# Side-chain swaps in a nanobody against a DJ-1/PfpI domain-containing protein

The target is a DJ-1/PfpI domain-containing protein from Euteleostomi.

Target sequence: MAGKRALVILAKGAEEMETVIPVDVMRRAGIAVTVAGLAGKEPVQCSRDVMICPDSSLEDARKQVWF

Starting nanobody, numbered sequentially along the chain: QVQLQESGGGLVQAGGSLRLSCAASGSIISRNTSGWYRQAPGKEREFVAGIFTSGSTNYADSVKGRFTISRDNAKNTVYLQMNSLKPEDTAVYYCAVILLYRSGGVTIPLLDLKYWGQGTQVTVSS

Co-folded model of the target and the binder:
Amino acid sequence: MAGKRALVILAKGAEEMETVIPVDVMRRAGIAVTVAGLAGKEPVQCSRDVMICPDSSLEDARKQVWF
Amino acid sequence: QVQLQESGGGLVQAGGSLRLSCAASGSIISRNTSGWYRQAPGKEREFVAGIFTSGSTNYADSVKGRFTISRDNAKNTVYLQMNSLKPEDTAVYYCAVILLYRSGGVTIPLLDLKYWGQGTQVTVSS
Repeated sequence: MAGKRALVILAKGAEEMETVIPVDVMRRAGIAVTVAGLAGKEPVQCSRDVMICPDSSLEDARKQVWF
Repeated sequence: QVQLQESGGGLVQAGGSLRLSCAASGSIISRNTSGWYRQAPGKEREFVAGIFTSGSTNYADSVKGRFTISRDNAKNTVYLQMNSLKPEDTAVYYCAVILLYRSGGVTIPLLDLKYWGQGTQVTVSS
């Protein structure tokens, strides 16, 4: 898993556990995880009102899908 | 299962045009991210153009302004219009699909599970 990258796209109303648990597990494994906000870089209000701050907007991060 | 079939390759003079097609099974194109890569002899496979489910696109710098990616969700097909072709564009062109895992408002592109077509040869003569 070392040297791998992952992209996690976060939308308003997302489930906090389905966001945070995969991100935590992947980062513990040494995966370079980017949390990208679907609507931009602003904090995302999740389904239980936890505000999650993306690392970037999806617009800025989307090129890593290809490379 | 994901099955991808490219078509439209061939031999063309420099400055000419070709349109590549990639037909996919089911609703694969409408639900996932897709794109085109190419591999010239002795070189690594490189990104050419991609299209997201939103319709947003990305292009490699070497093809911007000359190539256009598009799709027809009803036909489950993605296209690459290649204009002003150069000998440097000679390669095998591959259609690729990146499956998107979706759960609970989270989307994760499965980058390690790209699906590839068999490829179509494009040869641009000078």

All structures and changes in binding described here come from prediction, not from measurement.

## G35N and I51M

With G35N in CDR1 and I51M in CDR2, the nanobody ranks far lower than the starting design. Both original residues only graze the target's W66, and the variant has no reliable bound model. A side chain in place of glycine may crowd this spot, but the two swaps cannot be judged separately.

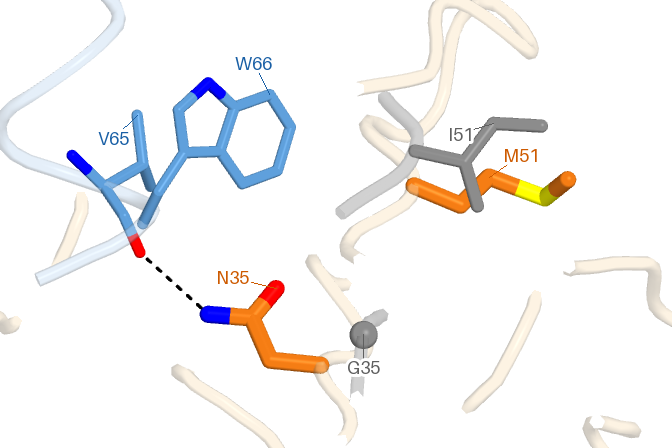
G35N and I51M near target V65 and W66, with old side chains gray, new ones orange and target residues blue. Dashes in these pictures mark polar contacts in a single prediction; the text counts only contacts that most of the models share.

## G35I and F52L

Pairing G35I in CDR1 with F52L in CDR2 greatly reduces predicted binding. The binder's F52 originally rests against target R62, V65 and W66, whereas the variant cannot be placed with confidence. Losing the aromatic ring, adding bulk at position 35, or both could be responsible. The starting design remains the running best.

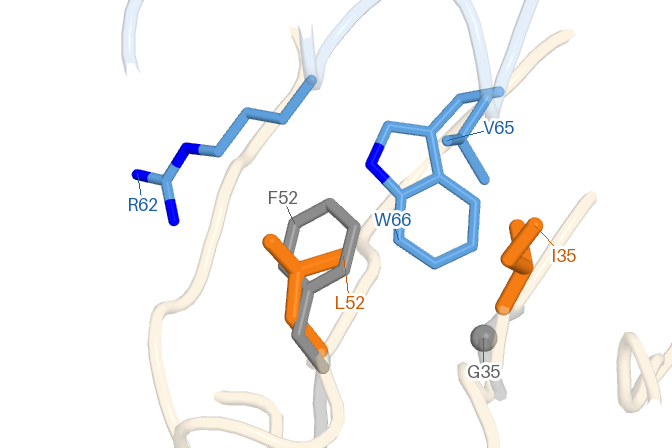
F52L and G35I, overlaid on the earlier design's pose, with target R62, V65 and W66.

## F52Y

The single CDR2 swap F52Y ranks higher and becomes the running best. Tyrosine keeps the ring against target R62 and W66 and adds a hydrogen bond to W66. Nearby, the binder's N58 gives up its own bond to W66 and settles against target K63. Position 52 seems to suit an aromatic ring that also offers a polar group.

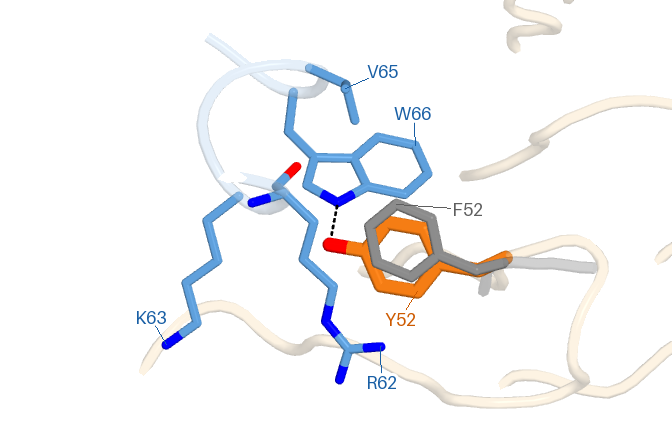
F52Y beside target R62, K63, V65 and W66.

## N58Q, P109M and D112E

Predicted binding improves with N58Q in CDR2 plus P109M and D112E in CDR3, and all three are carried forward. Binder residue 58 moves from target K63 to W66. Unlike proline, M109 has a backbone NH, and it forms a main-chain hydrogen bond with L7 in the target's strand. The longer E112 shifts the salt bridge from target K4 to R5 and also bonds to the R5 backbone.

The binder's L111 gains a main-chain bond to R5 too. Better pairing along the strand is a plausible explanation, though no single swap can take the credit.

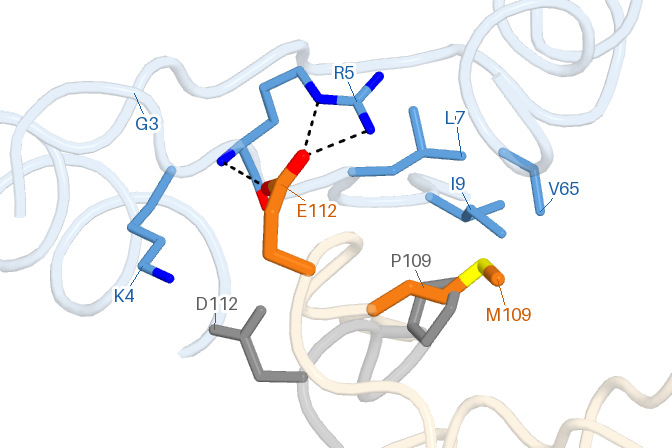
P109M and D112E with target residues including K4, R5, L7 and V65.

## S103R and G104N

The CDR3 swaps S103R and G104N leave predicted binding essentially unchanged and are not kept. R103 replaces serine's hydrogen bond to target E18 with a salt bridge. N104 also bonds to E18 and preserves the backbone link to target E15. The cost of pulling polar groups out of water may offset what the new contacts offer.

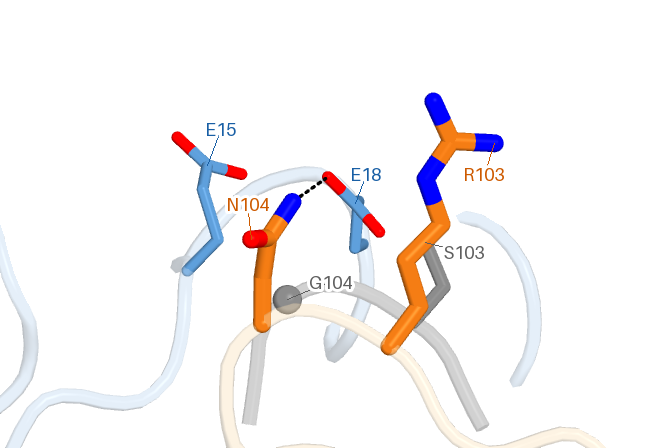
G104N and S103R next to target E15 and E18.

## S54R and L110Y

A variant carrying S54R in CDR2 and L110Y in CDR3 ranks about level with the running best, which stays. Binder residue 54 remains peripheral, brushing target L38 instead of R62. Y110 lies against target M26, which leucine only skimmed, but that closer contact brings no evident benefit.

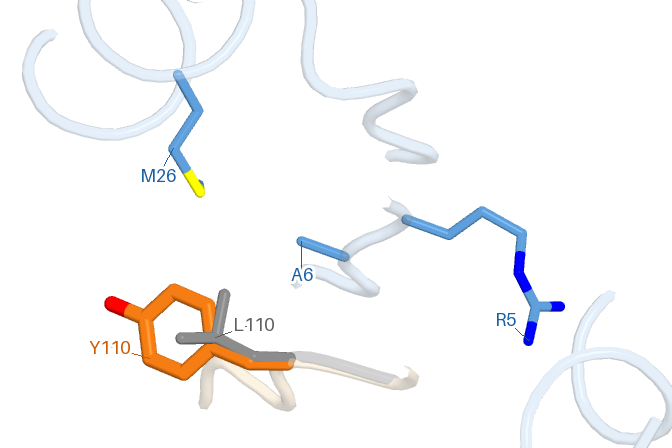
L110Y near target R5, A6 and M26.

## G35H, Y52F and L111S

Combining G35H in CDR1, Y52F in CDR2 and L111S in CDR3 is expected to reduce affinity sharply. The binder's H35 meets target F67, while its T33, Y37 and residue 52 lose contacts with W66. S111 retains the backbone bond to target R5 but loses leucine's packing against R5, A6, L7, Q64 and V65. Two parts of the interface are disturbed at once, and either could account for the drop.

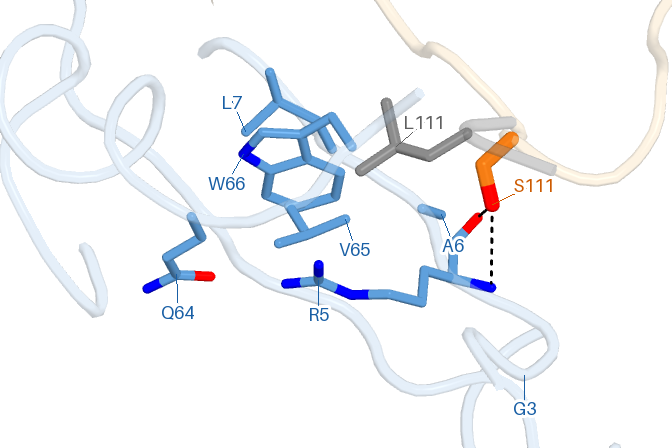
L111S among target residues including R5, A6, L7, Q64 and V65.

## G105P, I108K and L111S

The CDR3 combination G105P, I108K and L111S ranks far lower. No trustworthy complex emerges, so only the old contacts offer clues. The binder's I108 sits on a hydrophobic patch of target V8, P22 and M26, probably a poor home for a charge. Proline may also restrict the loop at 105, and serine removes the nonpolar bulk at 111.

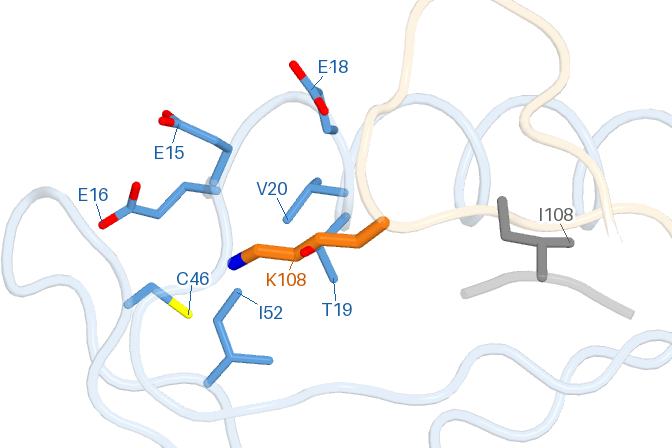
I108K, overlaid on the earlier design's pose, with target residues including E15, E18, T19 and V20.

## G50T

Predicted binding is about the same after G50T in CDR2, so the glycine stays. Where glycine scarcely reaches target W66, threonine contacts F67, and the binder's T33 and Y37 also switch from W66 to F67. The target's last two residues are both aromatic, and the nanobody can apparently accommodate either here.

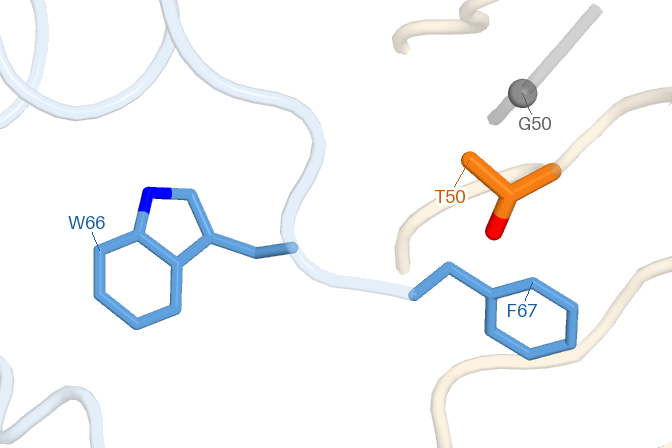
G50T beside target W66 and F67.

## I98L and I108Y

Together, I98L and I108Y in CDR3 make little difference to the ranking and are set aside. Binder residue 98 is in marginal contact with target V65 either way. Y108 still covers target V8 and P22, trading the M26 contact for a hydrogen bond to the E18 backbone. This patch appears to accept an aromatic side chain as well as an aliphatic one.

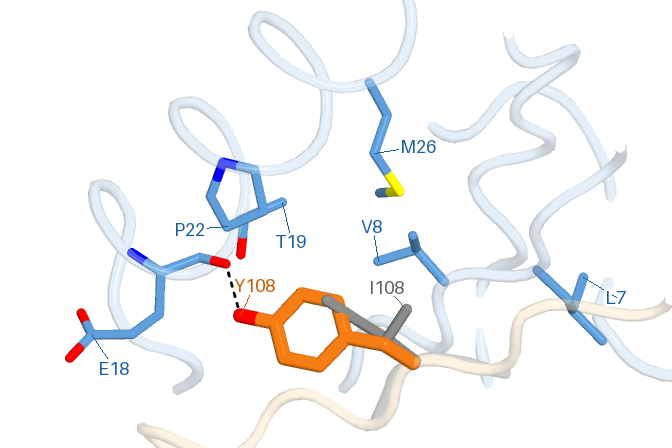
I108Y with target residues including V8, E18, P22 and M26.

## T33A

The CDR1 swap T33A is expected to leave affinity much as it is, and the running best stands. Alanine touches target W66 just as threonine does, suggesting that the hydroxyl is dispensable and a small side chain is enough.

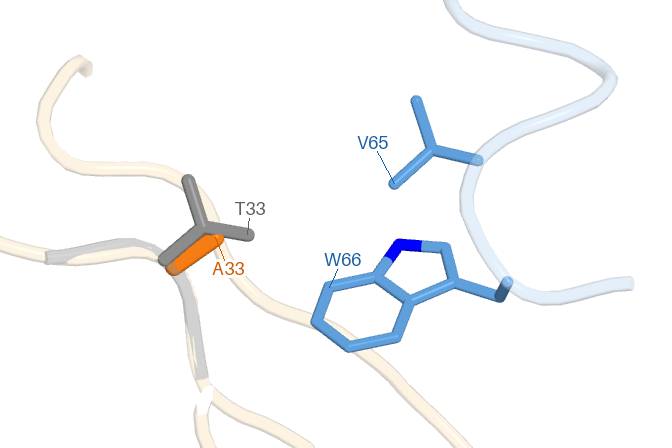
T33A near target V65 and W66.

## L111N

With L111N alone in CDR3, the nanobody is predicted to bind worse. Asparagine keeps the main-chain bond to target R5 and adds bonds to the backbones of G3 and R5, but it abandons A6, L7, Q64 and V65. The binder's M109 and E112 also lose contacts with the strand. Extra hydrogen bonds do not seem to repay the loss of nonpolar packing here.

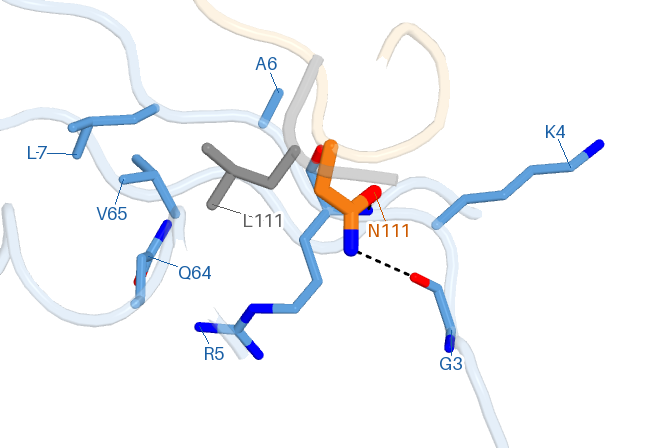
L111N among target residues including G3, R5, L7 and V65.

## S103K and V106P

Introducing S103K and V106P into CDR3 strongly reduces predicted binding. Beforehand, the binder's S103 bonds to target E18 and its V106 leans on T19; afterwards, the bound arrangement is uncertain. Since an earlier variant tolerates arginine at 103, suspicion falls more on the proline, which could distort the loop as it approaches the target's strand. Neither swap is tested alone, however.

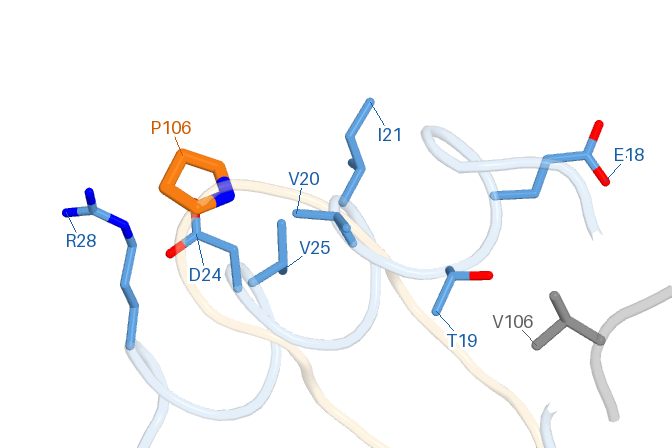
V106P, overlaid on the earlier design's pose, with target residues including E18, T19, V20 and I21.

## L111P and L113Y

The CDR3 pair L111P and L113Y is expected to enhance affinity, and both join the running best. P111 gives up the backbone bond to target R5 but stays packed against R5 and V65. Y113 reaches target K4, where leucine had no steady partner, and the binder's Y52 gains a bond to the target's R62 backbone.

Unlike serine or asparagine at 111, proline preserves a nonpolar contact with V65, which may explain why it is accepted. The gain itself could come from either swap.

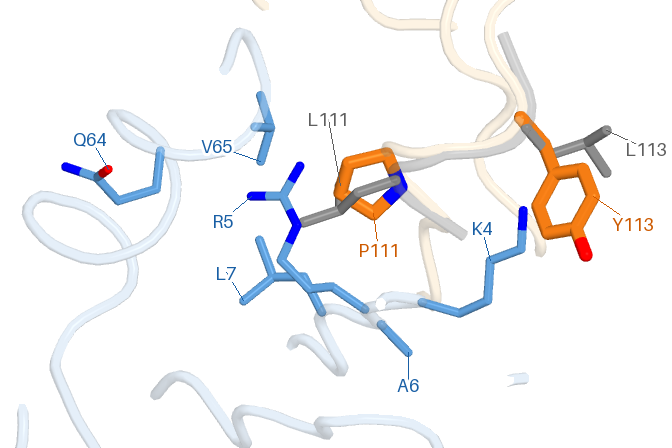
L111P and L113Y with target residues including K4, R5 and V65.

## I98T and T107I

Against the new running best, I98T with T107I in CDR3 ranks lower. The smaller, more polar T98 loses isoleucine's contacts with target V65 and W66, and the binder's T33 and Y37 also let go of W66. I107 keeps both the backbone bond and the packing with target I9. The contacts therefore point toward position 98, without proving it responsible.

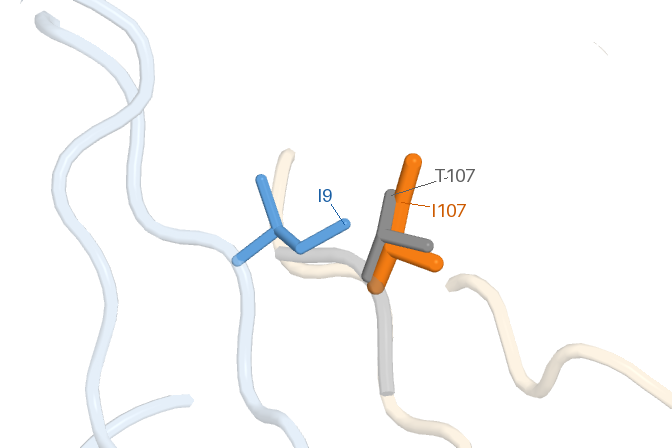
T107I beside target I9.

## T33Y, S103R and L110I

Predicted binding is reduced by T33Y in CDR1 together with S103R and L110I in CDR3. R103 again forms a salt bridge with target E18, and I110 keeps leucine's contact with target A6. The bulky Y33 meets target F67 instead of W66, and the binder's Y37 and F47 lose W66 as well. Crowding at 33 is possible, but G50T causes a similar shift at no cost, so the contacts do not fully explain this result.

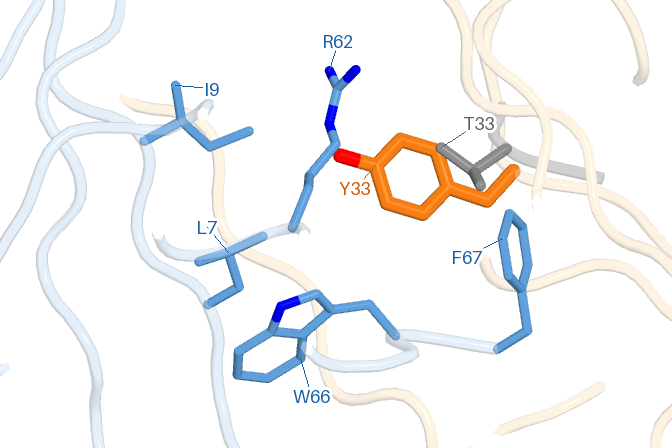
T33Y with target residues including R62, W66 and F67.

## I108P, P111S and Y113E

The variant with I108P, P111S and Y113E in CDR3 is predicted to bind far worse. It yields no dependable model of the complex. All three swaps replace packing residues: I108 against target V8, P22 and M26, P111 against R5 and V65, and Y113 against K4. Lost packing and a constrained backbone at 108 are plausible causes, and any attraction between the new glutamate and K4 is not enough to compensate.

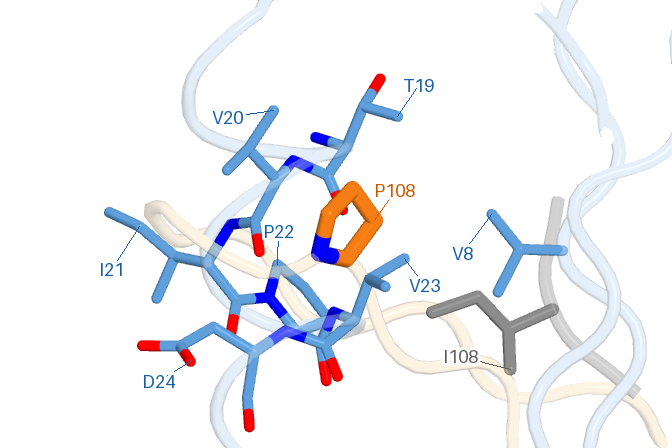
I108P, overlaid on the earlier design's pose, with target residues including V8, T19 and P22.

## The final design

The best design overall carries F52Y, N58Q, P109M, L111P, D112E and L113Y. It ranks far higher than the starting nanobody, and its interface is predicted with confidence.

Final sequence: QVQLQESGGGLVQAGGSLRLSCAASGSIISRNTSGWYRQAPGKEREFVAGIYTSGSTQYADSVKGRFTISRDNAKNTVYLQMNSLKPEDTAVYYCAVILLYRSGGVTIMLPEYKYWGQGTQVTVSS

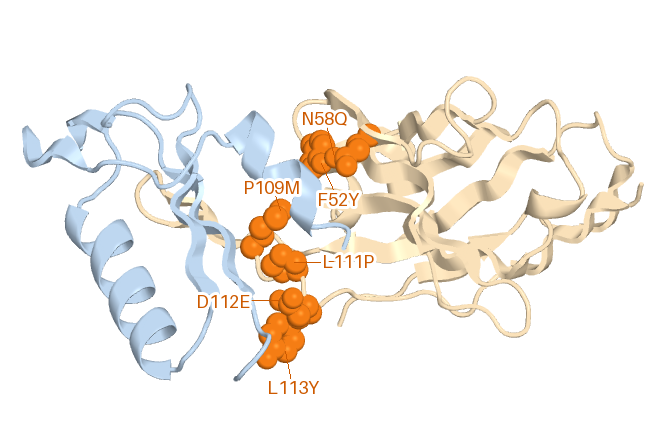
The whole final complex, with the target pale blue, the binder pale orange and side chains that differ from the start as orange spheres.

## What this target wants from a binder

The predictions favor a CDR3 that runs along the target's strand, with binder residues 107 and 109 making backbone bonds to I9 and L7. They favor a large hydrophobic side chain at 108, facing target V8 and P22, and a nonpolar one at 111, facing V65. Methionine at 109, glutamate at 112 and tyrosine at 113 belong to the better combinations, the last two engaging target R5 and K4.

Around the target's W66, the preferred binder surface is largely aromatic and hydrophobic: framework Y37 and F47, I98, and a tyrosine at 52 that both packs and hydrogen-bonds. A small residue suffices at 33. Near target E18, serine and glycine at binder positions 103 and 104 do as well as a larger pair offering a salt bridge.

The predictions argue against a small polar residue at binder position 111. On the weaker evidence of combined swaps, they also disfavor replacing G35, adding bulk at 33, and placing threonine at 98, lysine at 108, or proline at 105, 106 or 108.